# Side-chain swaps in a minibinder against a Pantoea tail fiber assembly protein

The target was a tail fiber assembly protein from Pantoea, possibly a single domain of it.

Target sequence: MMEFSRFTSGEPVLANDKSLKQRHGVLFLFDENGNEWYQCQKLFSVNTVKVAYDSNGIIRSVAKDVSMLWPFELSVAEVSLDDKSDLIDSSGCWKYENGKIFKNEDSVFCGSKSDFEAARGELLDSALKNITLLHIKLMLKIPLNKEEDDSLHHWIGYMDTLSAMNSNDYKTLKLPDLPEMNV

Starting minibinder: PSLRELRAQLREEFIPKLAKTAPGLAENHRGMLENAADDEDFEEVAEFLKEKYPGIFRKFLEQ

The two are predicted to dock like this:
């Protein structure tokens, strides 16, 4: 499994690479050992997931095709594909350390307080969309059937739960998944 | 594929795919493609991209 130290911008050494930079603006990265990024890409396995992570181990970019990464100020490592490989993203919720990928220390939510508030807002908007027709029926005094009534109560409770969360506690809070009735 | 088809594929398929993981690099490559003044400049840019992104070009450049 390949792993490279943090990459930063650098000047190309080979004449052809210098020409590419001068004529077309091609950019180059080098790790702390002088390994050039385009050459490093050739050393990765095809059947792995590649992660670019910052100095705190937070994954900022992920791809199965290593050529799709640009690890400016990031380290790069590869890990074996498994059932969780498709769940790994650049949201800040995933960390890399010592060959392992795991959720950030707060387990469920990662990012800034602002990111938490935005994520909660998206869940609230989704919940509202799911009850909009039911809410219109209630405003028009059209009776709901049992299934519709149960769904409406469930969504209202979900919205109440989200709204009650104190965003100052975001590092210890878990945003609940959308209810399964939302398929 | 013709040079015109390849240019369209790079602009419409490659650049957006790269932008998902490396938006700054994608913008740089978009500029390289837009600044190619003639077929010779375009072929040079395409050869660079072929060498640096072999997985993307293998399917489109096997002719």

All structures and changes in binding described here were computed, not measured.

## Step 1: L25R/E44S

In the starting binder, L25 in helix 2 rested against target W70, while E44 in helix 3 formed a salt bridge with target R23 and a hydrogen bond with target H24. With both swapped, computed binding went down, and the starting design remained the current lead.

The variant could not be placed reliably on the target. Burying a charge at position 25 or removing one at 44 could each have been responsible.

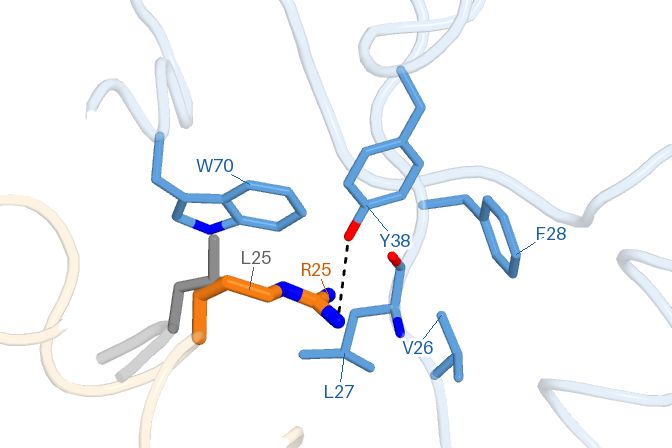
L25R near target V26, L27, F28, Y38 and W70, with the old side chain gray, the new one orange and target residues blue. Each close-up shows one of several predicted models, with close polar atoms joined by dashes; some don't hold up in repeat predictions, and the text doesn't count them.

## Step 2: G31Q/F42L

Neither binder G31 in helix 2 nor F42 in helix 3 had a lasting contact with the target. The double swap was predicted to bind more tightly and became the current lead.

The new residues also stayed off the interface, so contacts did not explain the gain. Replacing flexible glycine may have steadied the helix, though neither swap was tested alone.

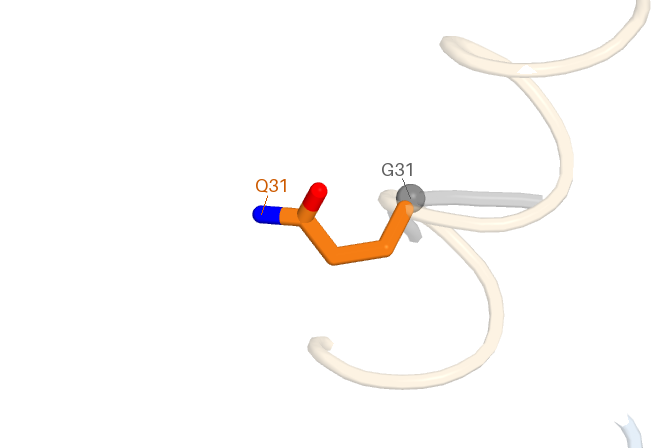
G31Q, with no target residue near enough to draw.

## Step 3: E44M

Methionine replaced binder E44, the partner of target R23 and H24. The modelled interface deteriorated sharply, and the swap was dropped.

No dependable bound structure emerged. Methionine has roughly the reach of glutamate but no carboxylate, which suggests that charge and hydrogen bonding mattered here.

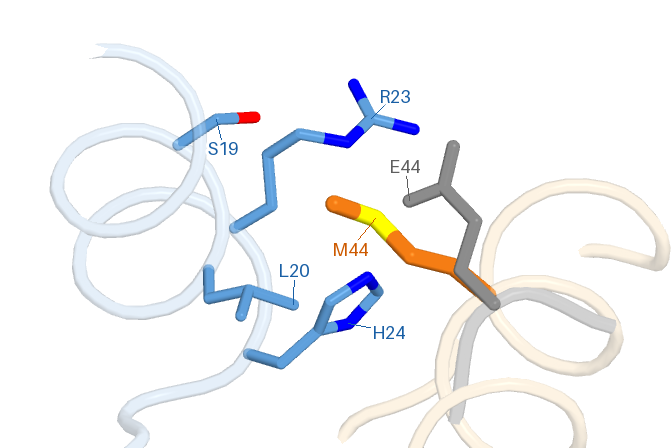
E44M laid onto the earlier design's pose, beside target S19, L20, R23 and H24.

## Step 4: Y53H

Binder Y53, in the loop after helix 3, lay against target S67. With histidine there, computed binding went up, and the swap was kept.

H53 preserved that contact and added a hydrogen bond to the backbone of target S67, perhaps because its smaller ring put a polar atom at a suitable distance. Hydrogen bonds seen in the starting design also reappeared, from binder T21 and N28 to the backbones of target M68 and G25, respectively.

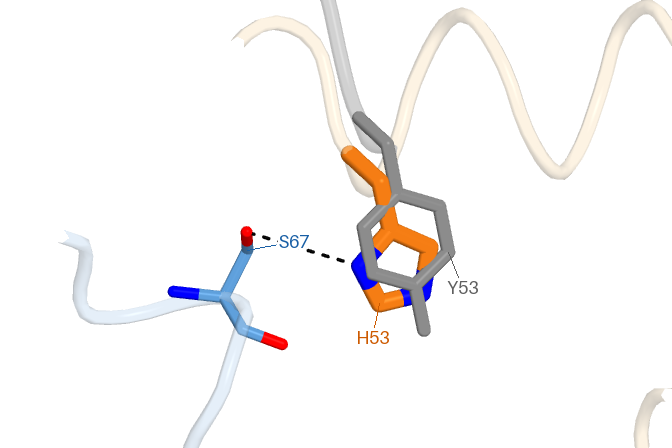
Y53H beside target S67.

## Step 5: L25W

Binder L25, which touched target W70, was swapped for tryptophan. The variant was predicted to bind far more weakly, leaving the current lead unchanged.

Its position on the target was too uncertain to assign contacts. The bulky indole probably did not fit a space that accommodated leucine.

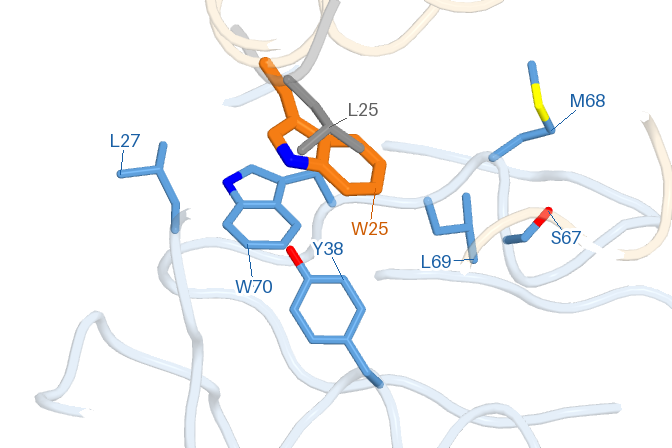
L25W among target L27, Y38, S67, M68, L69 and W70.

## Step 6: T21Y

In binder helix 1, T21 both touched target M68 and hydrogen-bonded to its backbone. Computed binding went down with tyrosine, so threonine stayed.

Y21 still met target M68, but the hydrogen bond was gone. Both residues carry a hydroxyl, yet tyrosine holds it much farther from the main chain, likely beyond the partner that threonine reached.

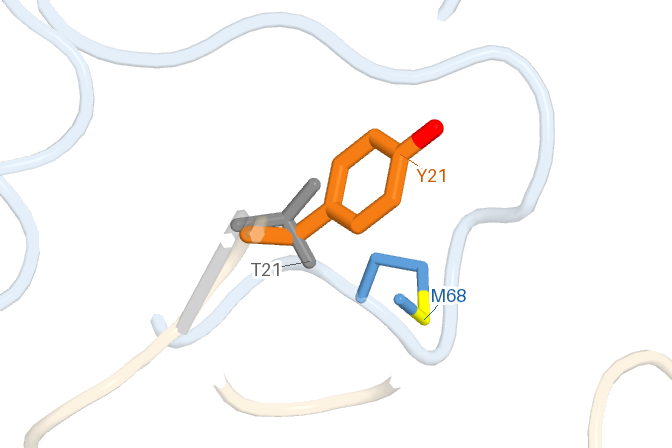
T21Y beside target M68, with the old binder laid onto the new pose.

## Step 7: H29Y

Binder H29 in helix 2 only grazed target Y38. Swapping it for tyrosine improved the modelled interface, and this design became the current lead.

Y29 formed a hydrogen bond with target Y38. Here the length of tyrosine apparently helped, spanning a gap that histidine could not.

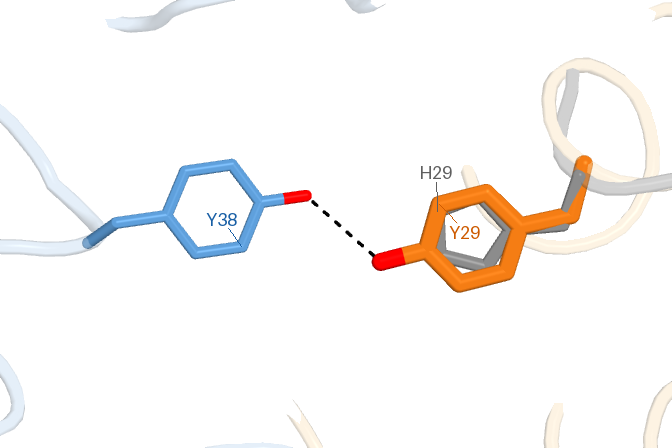
H29Y beside target Y38.

## Step 8: D41R/E44M

In binder helix 3, D41 leaned on target H24, and E44 engaged target R23 and H24. Computed binding fell steeply after the double swap, which was discarded.

The prediction gave no trustworthy arrangement of the complex. E44M had been very damaging alone, so the role of D41R remained unclear, although arginine might have been repelled by target R23.

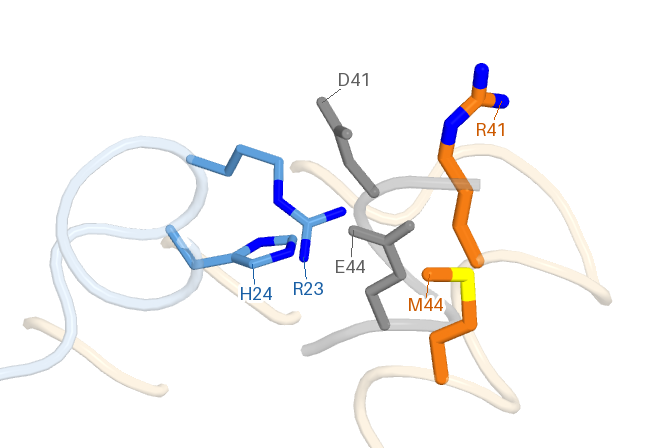
D41R/E44M beside target R23 and H24.

## Step 9: M32V

Binder M32 in helix 2 lay across target H24 and V26. The valine variant was predicted to bind more tightly and took over as the current lead.

V32 retained those neighbours and also touched target G25. Binder N28 gained a hydrogen bond to the backbone of target L27, and binder D41 a salt bridge with target R23. The shorter side chain may have let helix 2 settle closer to the target loop.

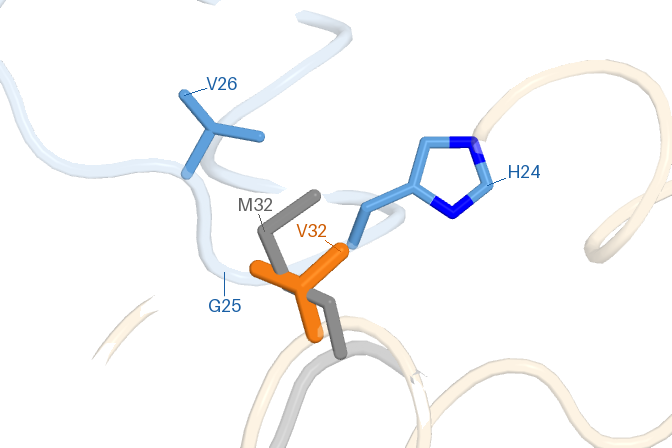
M32V against target H24, G25 and V26.

## Step 10: Q9K/H53N

Binder Q9 in helix 1 had no regular target partner, whereas H53 by now hydrogen-bonded to both the backbone and side chain of target S67. The modelled interface deteriorated greatly, and neither swap was kept.

K9 remained off the interface, while N53 lost target S67 and touched target Y38 instead. Binder V32 lost target G25, although binder K52 gained a salt bridge with target D17. Losing the bonds to target S67 seemed the likeliest cause, but an effect of Q9K could not be excluded.

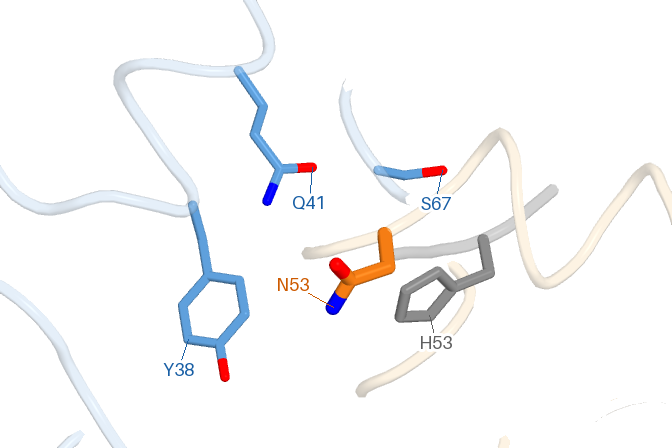
H53N near target Y38, Q41 and S67.

## Step 11: N28I

From helix 2, binder N28 hydrogen-bonded to the backbones of target G25 and L27 and rested against the latter. With isoleucine, computed binding went far down, and the current lead stood.

I28 touched target L27, H135 and I156, but its side chain could form no hydrogen bonds. Binder T21 also lost its bond to target M68, and binder V32 and E44 lost packing against target G25 and H24, respectively. Asparagine probably held the binder in register in a way that nonpolar contact could not.

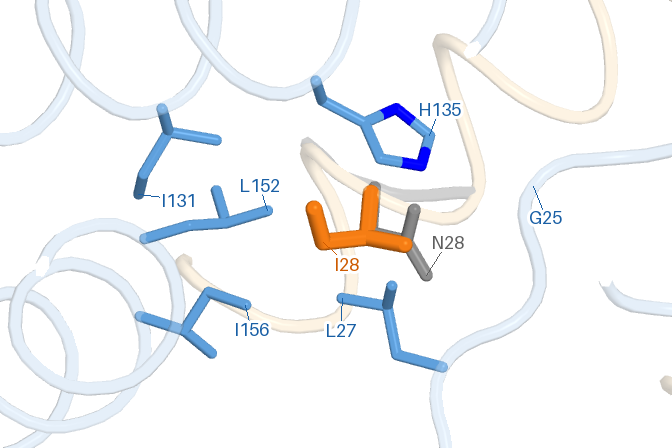
N28I near target G25, L27, I131, H135, L152 and I156, with the old binder laid onto the new pose.

## Step 12: L25F

Phenylalanine took the place of binder L25, the neighbour of target W70. This design was predicted to bind much more weakly and was set aside.

F25 still met target W70, and binder H53 now touched target Y38. However, the hydrogen bonds from binder Y29 to target Y38 and from binder H53 to the target S67 side chain vanished, as did contact between binder V32 and target G25. Arginine, tryptophan and phenylalanine are all larger than leucine, so crowding was a plausible common explanation.

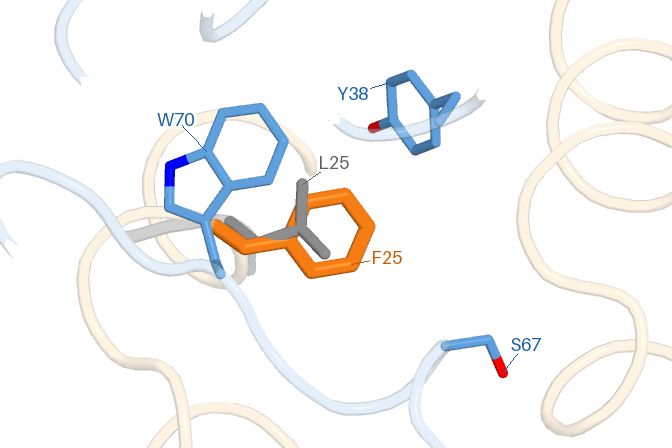
L25F among target Y38, S67 and W70.

## Step 13: K52I/G55E

Binder K52 in helix 3 lay against target Y38, while G55 in helix 4 had no persistent contact. Computed binding went up, and both swaps entered the current lead.

I52 still touched target Y38, and E55 found no partner. Binder F14 and K17 picked up contact with target M68, and binder A22 with target L69. Meanwhile binder Y29 lost its hydrogen bond to target Y38, and binder H53 its bond to the target S67 backbone. Either altered packing or a steadier helix 4 could have produced the gain.

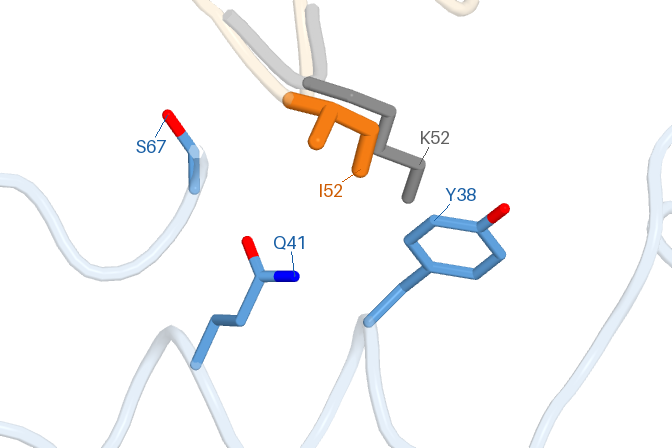
K52I near target Y38, Q41 and S67.

## Step 14: L3P

Binder L3 sat early in helix 1, with no consistent target contact. With proline there, the modelled interface deteriorated severely, and leucine was retained.

P3 did not engage the target either, yet the contacts just gained by binder F14, K17 and A22 disappeared. Proline restricts the backbone and lacks an amide hydrogen, so it may have disturbed helix 1 and acted on the interface from a distance.

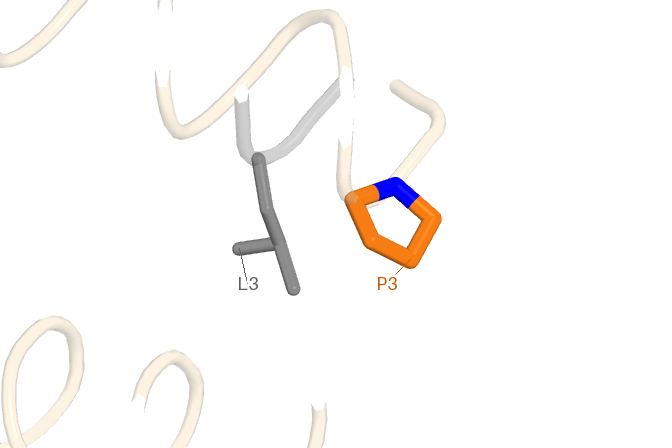
L3P, with no target residue close enough to show.

## Step 15: P1M/E13R/I52K/I56A

Of these binder residues, only I52 had a stable target partner, Y38; P1 at the chain's start, E13 in helix 1 and I56 in helix 4 had none at this stage. The variant was predicted to bind more tightly and became the current lead.

The restored K52 touched target Y38, A56 brushed target D65 and M68, and M1 and R13 stayed off the interface. The hydrogen bonds lost in step 13 returned, while binder F14 and K17 left target M68 and binder E51 lost a salt bridge with target K42. The recovered bonds may have helped, but no single swap could be credited.

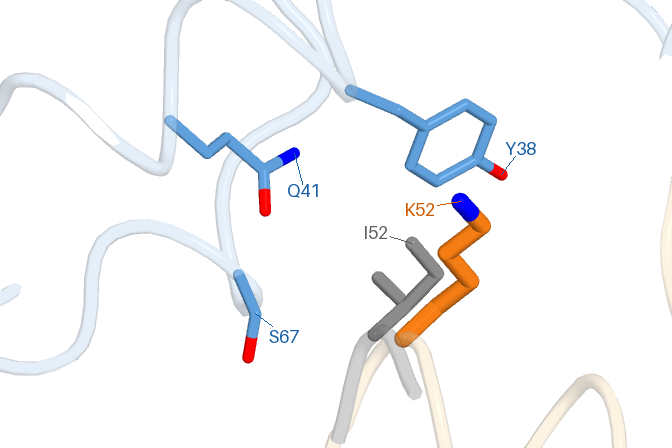
I52K near target Y38, Q41 and S67.

## Step 16: L18F/A22S

Binder L18 in helix 1 contacted target M68, and A22 in the following loop nestled against target L69 and W70. Computed binding was essentially unchanged, so the current lead was kept.

F18 still touched target M68. S22 lay against target W70 and hydrogen-bonded to the backbones of target M68 and W70, and binder D41 formed a salt bridge with target R23. Binder T21, however, lost its bond to the target M68 backbone, so gains and losses may have cancelled.

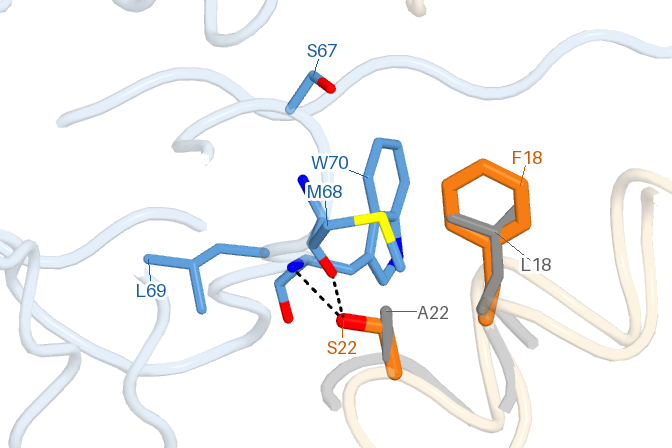
L18F/A22S beside target S67, M68, L69 and W70.

## The final design

The best design came from step 15 and was predicted to bind far more tightly than the starting binder. It carried P1M/E13R/H29Y/G31Q/M32V/F42L/Y53H/G55E/I56A.

Final sequence: MSLRELRAQLRERFIPKLAKTAPGLAENYRQVLENAADDEDLEEVAEFLKEKHPEAFRKFLEQ

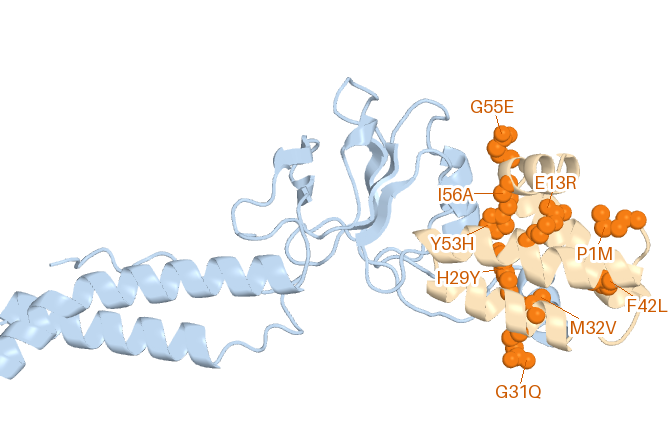
The final complex, with the target pale blue, the binder pale orange and side chains that differ from the start as orange spheres.

## What this target wants from a binder

The predictions favored polar side chains of the proper length to meet the target's backbone: binder T21 at target M68, N28 at target G25 and L27, and H53 at target S67. Binder T21 also made a backbone hydrogen bond with target S61. An acidic residue at binder position 44 suited target R23 and H24, and tyrosine at 29 could reach target Y38.

For nonpolar contacts, they favored modest size in binder helix 2, with leucine at 25 against target W70 and valine at 32 against target H24, G25 and V26. Binder L18 and A22 covered target M68 through W70 and tolerated a joint swap. Binder V45 touched target H24, and binder F48 met target L20, V26 and Y38, though neither was varied. Both lysine and isoleucine at binder position 52 could rest on target Y38.

The predictions argued against enlarging binder residue 21 or 25, making 28 or 44 nonpolar, placing proline at 3 and, less certainly, placing asparagine at 53. Overall, they favored a close fit that preserved the main polar contacts over added hydrophobic bulk.